Engineer: The site on thiamine-phosphate synthase from a Chloroflexota bacterium mixes exposed leucines with acidic loops and arginines. How does an 85-residue minibinder cover the greasy parts while accommodating the charges?

The target is: MPGWDADRLRAALRVYLLADAGLVPPDRLPEIVSAALRGGVTAVQLRAKSATTLELLELARNLNAICREAGVPFIVNDRIDVALAAGADGAHVGHIGEEDLSPHDARRLLGSDAIVGVSVGTPQEAHMATSQSASYVSAGPMFATSTKANAGPAAGENLLRGVRAATGLPLVVIGGITPQRSAALFAAGADGVCVGAAIIRGPDPEAAARAFFELGGAGT

The starting binder is: MSFFSRFFSEEVFDEQEKKIKEKYEELKNLPKEEKRKKFNEILDKIEEKYPDGFEYFESKSSAEYKLFILTLFNLMLLRIYLFRN

A model of the two together, with the target as the first chain:
């Protein structure tokens, strides 16, 4: 879509919702995403690893309509065919170098205006993503979900700083992020935070999203 | 009901899946590098036929758009068979 150049996309990734149908019933996602958008979510990715193509397409069309009315970009995980069929703004193609569809290949099929996102784990991979015409990169995890408390945030922050130095692309971070942790990530060079369970599984997705929007620093 | 099922009858979908399974059977025993080469050749053919990809189909109601979407569905299905088994 012509409306998502790098500057506009950088702003839109500020509070990037991962709407994961593996974490909540898929039939609840439209109302959950609507509530999260009211709270200040600025972009949405749909992930539904267990859905059939038809189930995924129907959900993607519904969420795309909701996101379009809210004026935010809608992204489909992995399935570029579904992204196009649903009229999404783009796709996220997984981890660069490890997935069977590269950012380069996705770009060839989606065209010059589509958003193509990719996950990176090293500064070298961030450089590769840039050369393969990705629209944005994601880096993570920022905070360990394991029981090893000391493995923690210094490793994630070092990855973030390394990726920031290696690419000028919009950069979103993911993994264990709370509203209270977000300000330091933005100060270290993140353009946005990607959040799933912390917003969609709680009793009040609107309030959870608002916490990320308001406590994440200079976002407005 | 769904956009995809209204576009393609169950018979068309089943026929396409059968065709892709036959293509997979031809390729399944190749080394991974050769599978990648064959997959990339298919990508090249798609780009030759649809050189601007999505931009070619700014009218979403055309028979060509429908065929392009089916072509991408078949490509993604083949990808899954070749690389995620």
């Amino acid at each position: 879509m012509p409306g998502w150049d790098a500057d506009r996309l950088r702003a839109a990734l500020r509070v990037y919702l991962l709407a994961d149908a593996g974490l909540v019933p898929p039939d609840r996602l439209p109302e959950i995403v609507s509530a999260a958008l009211r709270g200040g979510v600025t972009a949405v990715q749909l992930r539904a690893k267990s859905a059939t193509t038809l189930e995924l397409l129907e959900l993607a069309r519904n969420l795309n309509a909701i996101c379009r009315e809210a004026g935010v970009p809608f992204i489909v995980n992995d399935r570029i065919d579904v992204a196009l069929a649903a009229g999404a703004d783009g796709a996220h193609v997984g981890h660069i170098g490890e997935e069977d569809l590269s950012p380069h290949d996705a770009r060839r099929l989606l065209g010059s205006d589509a958003i193509v996102g990719v996950s990176v784990g090293t500064p070298q991979e961030a450089h590769m993503a840039t050369s393969q015409s990705a629209s944005y990169v994601s880096a993570g995890p920022m905070f360990a979900t394991s029981t090893k408390a000391n493995a923690g945030p210094a490793a994630g922050e070092n990855l973030l700083r390394g990726v920031r130095a290696a690419t000028g692309l919009p950069l979103v971070v993911i993994g264990g992020i709370t509203p209270q942790r977000s300000a330091a990530l933005f100060a270290a060079g993140a353009d946005g935070v990607c959040v799933g369970a912390a917003i969609i599984r709680g009793p009040d997705p609107e309030a959870a999203a608002r916490a990320f929007f308001e406590l994440g620093g200079a976002g407005t | 009901m769904s956009f995809f099922s209204r576009f393609f009858s169950e018979e068309v979908f089943d026929e396409q899946e059968k065709k892709i399974k036959e293509k997979y059977e031809e390729l399944k025993n190749l080394p991974k590098e050769e599978k990648r080469k064959k997959f990339n050749e298919i990508l090249d053919k798609i780009e030759e036929k649809y050189p601007d990809g999505f931009e070619y189909f700014e009218s979403k109601s055309s028979a060509e758009y429908k065929l392009f979407i089916l072509t991408l569905f078949n490509l993604m299905l083949l990808r899954i068979y070749l690389f995620r088994n």

Analyst: Every structure and binding outcome here comes from computation, not experiment. At the start, the binder's fourth helix lays nonpolar side chains across target I80, L84 and L109, and its arginines meet target D78, E99 and D100. Its third helix engages target R108.

Engineer: Is L43->D + E55->T likely to hurt the interaction?

Analyst: Yes, it likely hurts badly, and no reliable bound arrangement emerges. Binder L43, in helix 3, rests against target D105, R108 and L109, while binder loop residue E55 hydrogen-bonds to target S112. Aspartate plausibly costs nonpolar contact and repels D105, though either swap could contribute.

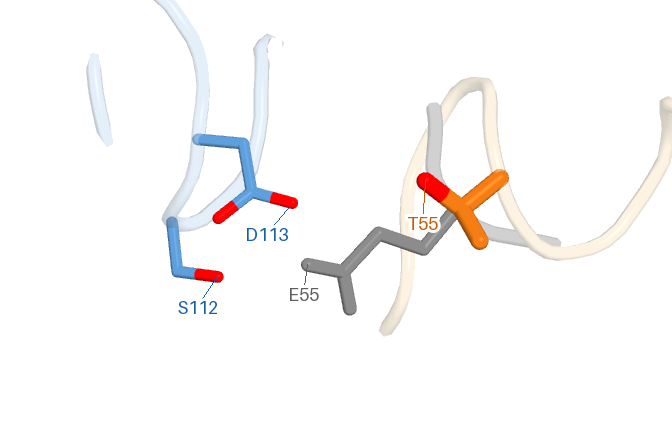
E55->T overlaid on the earlier pose near target S112 and D113, with the old side chain gray, the new one orange and target residues blue. Here and below, any dashes link polar atoms that lie close in one sampled model; the text follows the consensus of the predictions, so the two can differ.

Engineer: Might the S2->H + I69->W design be expected to bind more poorly?

Analyst: No; binding should be similar. Binder H2 reaches target R61. In helix 4, tryptophan keeps I69's contact with target A85 and trades L84 for D81, including a backbone hydrogen bond. Binder D44 loses its salt bridge to target R108, so gains and losses may cancel.

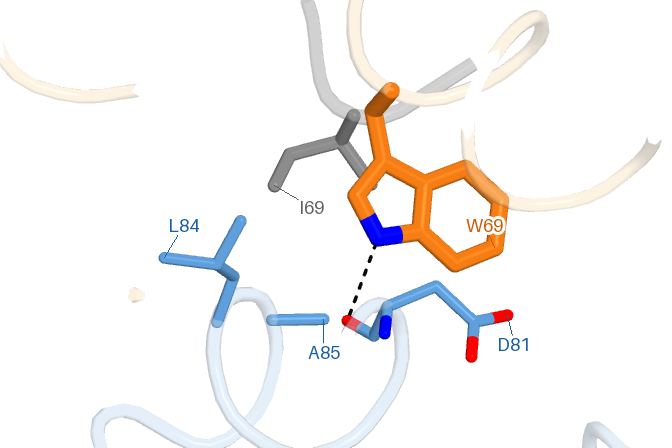
I69->W beside target D81, L84 and A85.

Engineer: Quick check on L72->M + R79->N: gain, loss, or wash?

Analyst: A predicted loss. In helix 4, methionine retains L72's contacts with target D81 and L109 and adds L84. But binder R79 forms salt bridges with target D78 and D100, whereas the short, neutral asparagine only grazes E99. Lost charge pairing is the likelier cause.

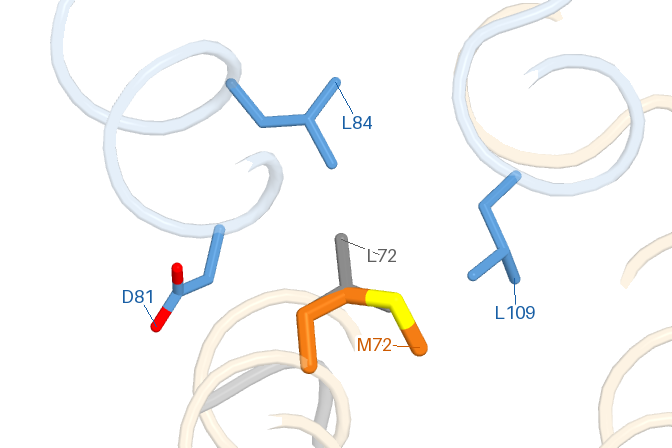
L72->M beside target D81, L84 and L109.

Engineer: Were the binder to carry R36->I + M76->F, how would it fare?

Analyst: Likely far worse than the best design so far, with no dependable placement. Binder R36, in helix 3, hydrogen-bonds to the backbone of target D100, which an isoleucine side chain cannot do. Binder M76 lies against target I80 and D81, where a ring adds bulk. This design cannot separate the effects.

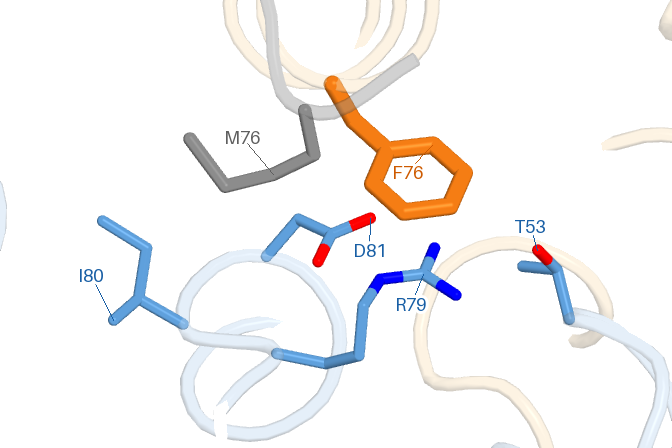
M76->F overlaid on the earlier pose, with target T53, R79, I80 and D81.

Engineer: Is F54->K + M76->F likely to weaken binding?

Analyst: No, predicted binding stays about the same. Lysine in the binder's loop still touches target L84, as F54 does. Binder F76 keeps target I80 and D81 and adds target R79, L101 and L109. Since the ring fits here, suspicion for the previous result shifts toward R36->I.

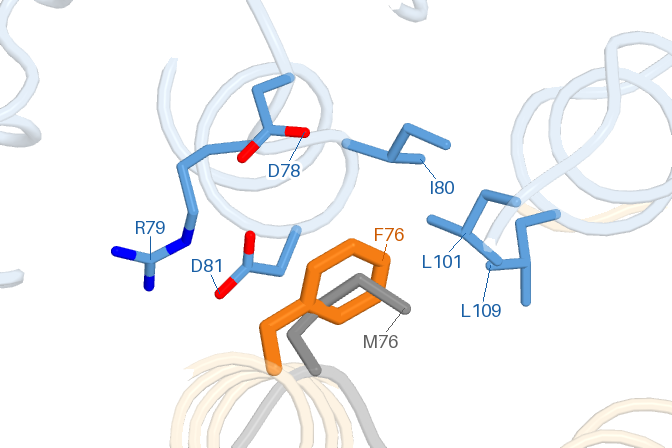
M76->F among target D78, R79, I80, D81, L101 and L109.

Engineer: Might L72->I + F73->D bind more poorly?

Analyst: No; similar binding is expected. Binder I72 keeps target D81 and L109 and adds I80. Next door, aspartate gives up F73's contact with target T53 and forms a salt bridge with target R79, but sits near the like-charged D81. Attraction and repulsion may balance.

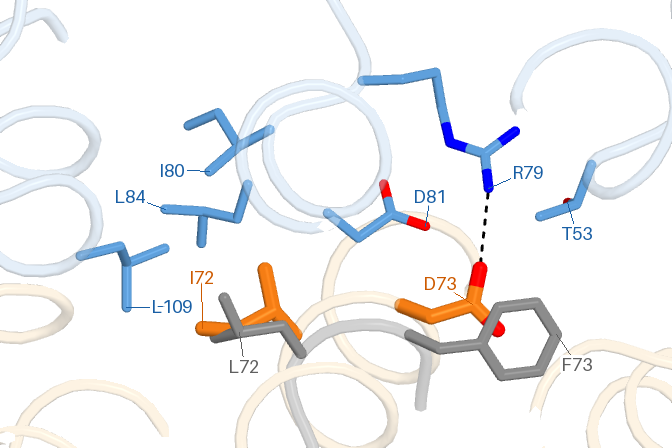
L72->I + F73->D with target T53, R79, I80, D81, L84 and L109.

Engineer: S5->D + G53->A + R79->E: gain, loss, or wash?

Analyst: A large predicted loss, leaving the binder's position uncertain. Binder S5 has no lasting contact, and G53 only brushes target L109. Reversing the charge at binder 79 would point an acid at target D78 and D100. That repulsion is a reasonable explanation, although the other swaps may matter.

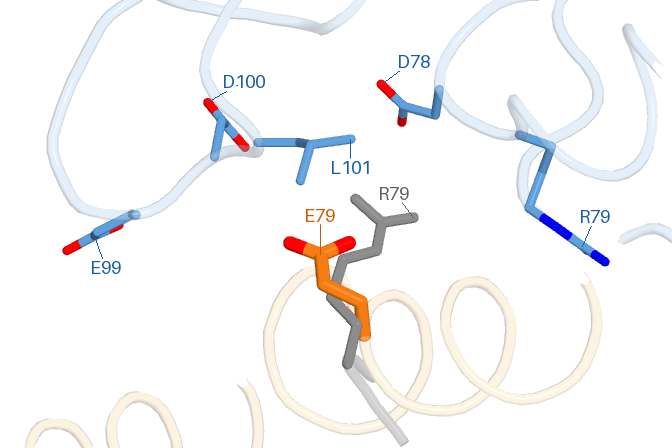
R79->E near target D78, R79, E99, D100 and L101.

Engineer: How would a binder carrying S5->D + F54->W + F83->E fare?

Analyst: Likely far worse, with no convincing complex. Binder F83, in helix 4, lies against target D100, so glutamate would bring like charges together. Tryptophan might also crowd the spot where binder F54 meets target L84. Position 5 has no steady contact to lose, but isn't cleared.

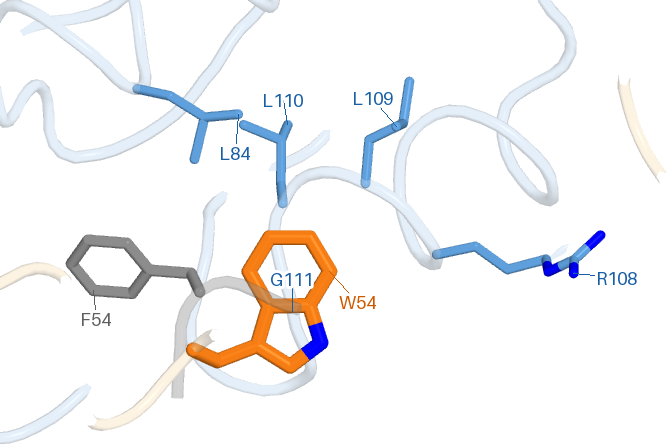
F54->W near target L84, R108, L109, L110 and G111.

Engineer: Would E47->M + I69->L + L75->V hurt the interaction?

Analyst: No, it is predicted to stay about level. Methionine forfeits binder E47's salt bridge to target R108 but lies along D105, R108 and L109, perhaps compensating. Binder L69 keeps target A85 while losing L84, and V75 drops only a glancing contact with target L109.

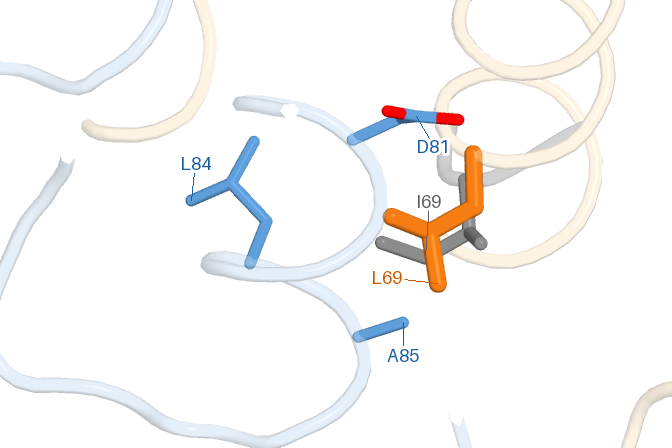
I69->L beside target D81, L84 and A85.

Engineer: Might S2->A + R79->A be expected to bind more poorly?

Analyst: Yes, much poorer binding is expected, with no trustworthy fit. Binder S2 merely skims target L54 and E58, whereas alanine at 79 cannot pair with target D78 and D100. Asparagine, glutamate and alanine there all accompany losses, which suggests the arginine matters, though it never changes alone.

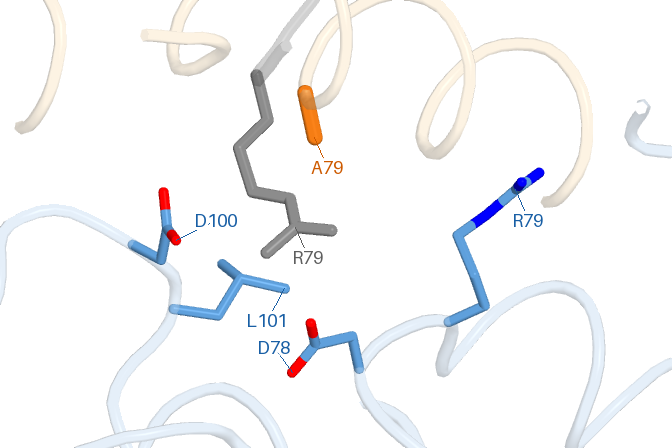
R79->A near target D78, R79, D100 and L101.

Engineer: Quick check on P31->S + D52->E + T71->S: gain, loss, or wash?

Analyst: A predicted gain, so this replaces the start as the best design so far. Binder loop positions 31 and 52 and helix 4 position 71 make no steady target contact before or after. Elsewhere, binder F39 gains target L101 and binder R79 hydrogen-bonds to the target D78 backbone, while binder R84 loses its bridge to target E99. The binder may settle differently, but the contacts don't establish why it improves.

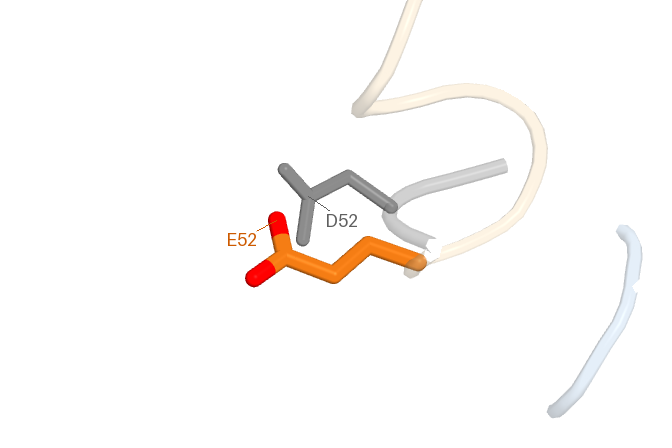
D52->E, with no target residue close enough to draw.

Engineer: Were that design also to carry F13->I + F39->V + M76->Y, how would it fare?

Analyst: Likely far worse, with no reliable placement. Binder F13, in helix 2, covers target T53 and L57; binder F39 meets target L101; and binder M76 touches target I80, D81 and L101. Shrinking both rings may leave gaps, and tyrosine may bury a hydroxyl where phenylalanine is tolerated.

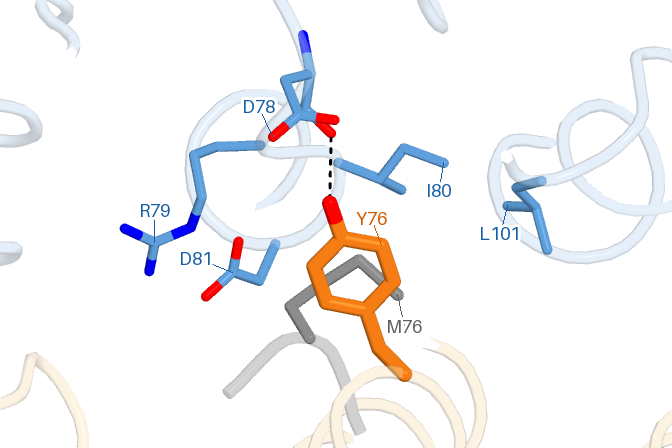
M76->Y near target D78, R79, I80, D81 and L101.

Engineer: Is F13->Q + Y65->W + F68->I likely to hurt?

Analyst: Yes, the predicted damage is large. Glutamine loses binder F13's hold on target T53 and L57. In helix 4, isoleucine loses F68's contact with target L84. Binder W65 reaches that leucine, where tyrosine only grazes target A85, but apparently cannot make up for the lost nonpolar cover.

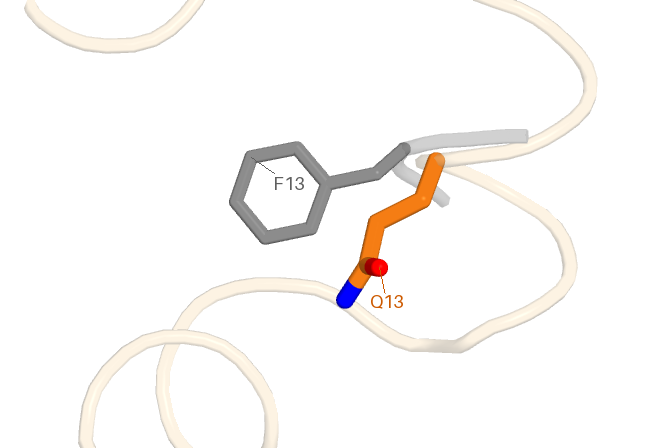
F13->Q with the old binder overlaid on the new pose and no target residue close enough to draw.

Engineer: Might Y65->K + L67->D bind more poorly?

Analyst: No; it is predicted to bind better, and both swaps carry forward. Neither new helix 4 residue steadily touches the target; previously, Y65 brushes target A85 and L67 has no lasting contact. Binder I46 now meets target L109, and binder F54 gains target A83 and a backbone-to-backbone hydrogen bond with L110. The benefit may be indirect, through a better-seated loop.

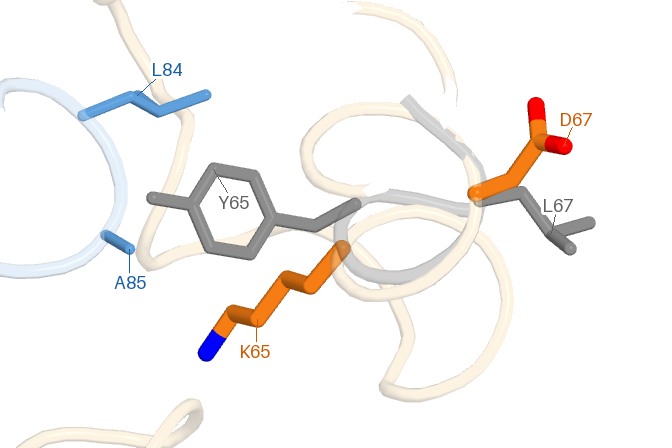
Y65->K + L67->D with target L84 and A85.

Engineer: R36->I + F54->K + L75->I: gain, loss, or wash?

Analyst: A large predicted loss. Binder I36 touches target E98 but lacks arginine's hydrogen bonds to the E99 and D100 backbone. Binder F54 nestles among target A83, L84, L110 and A114; lysine keeps only L84 and shifts the backbone bond to L109. Binder 75 loses a faint contact with target L109. R36->I again accompanies a steep drop, while F54->K, tolerated earlier, may cost more now that the ring is better surrounded.

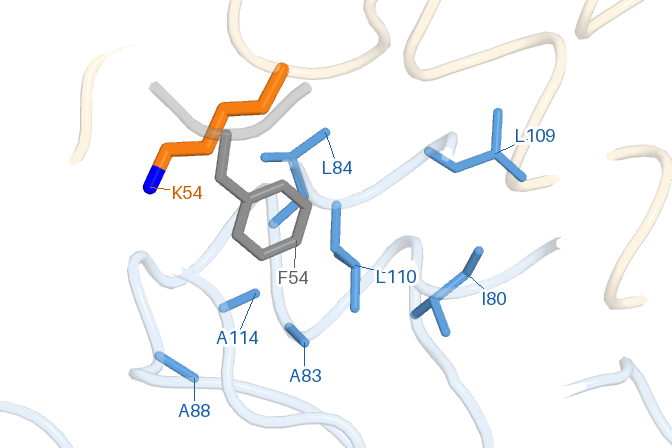
F54->K among target I80, A83, L84, A88, L109, L110 and A114.

Engineer: Which design is best overall?

Analyst: The one carrying P31->S + D52->E + Y65->K + L67->D + T71->S, with a confidently modelled interface and far better predicted binding than the start.

Its sequence is: MSFFSRFFSEEVFDEQEKKIKEKYEELKNLSKEEKRKKFNEILDKIEEKYPEGFEYFESKSSAEKKDFILSLFNLMLLRIYLFRN

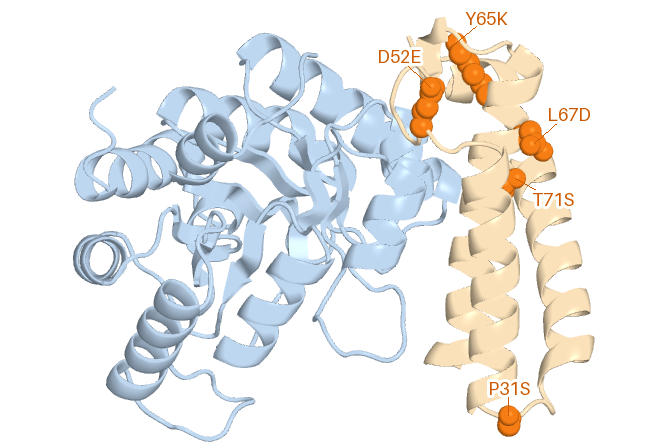
The whole final complex, with the target pale blue, the binder pale orange and side chains that differ from the start as orange spheres.

Engineer: So what does this target want from a binder?

Analyst: The predictions favor arginines facing its acidic loops: binder R79 and R84 pair with target D78 and D100, and binder R36 bonds to the target backbone at E99 and D100. They also favor nonpolar cover, with binder F13 near target T53, F39 on target L101, F54 and F68 on target L84, and L43 on target L109. Binder D44 and E47 complement target R108, though E47 appears replaceable.

Binder positions 69, 72 and 76 accept some other hydrophobic side chains without a clear predicted gain. Both improvements come from small, polar or charged residues placed outside direct contact. Because the swaps come in groups, individual roles remain inferences, but the predictions argue against removing binder R36 or R79, placing acids at binder 43, 79 or 83, or shrinking several contacting phenylalanines together.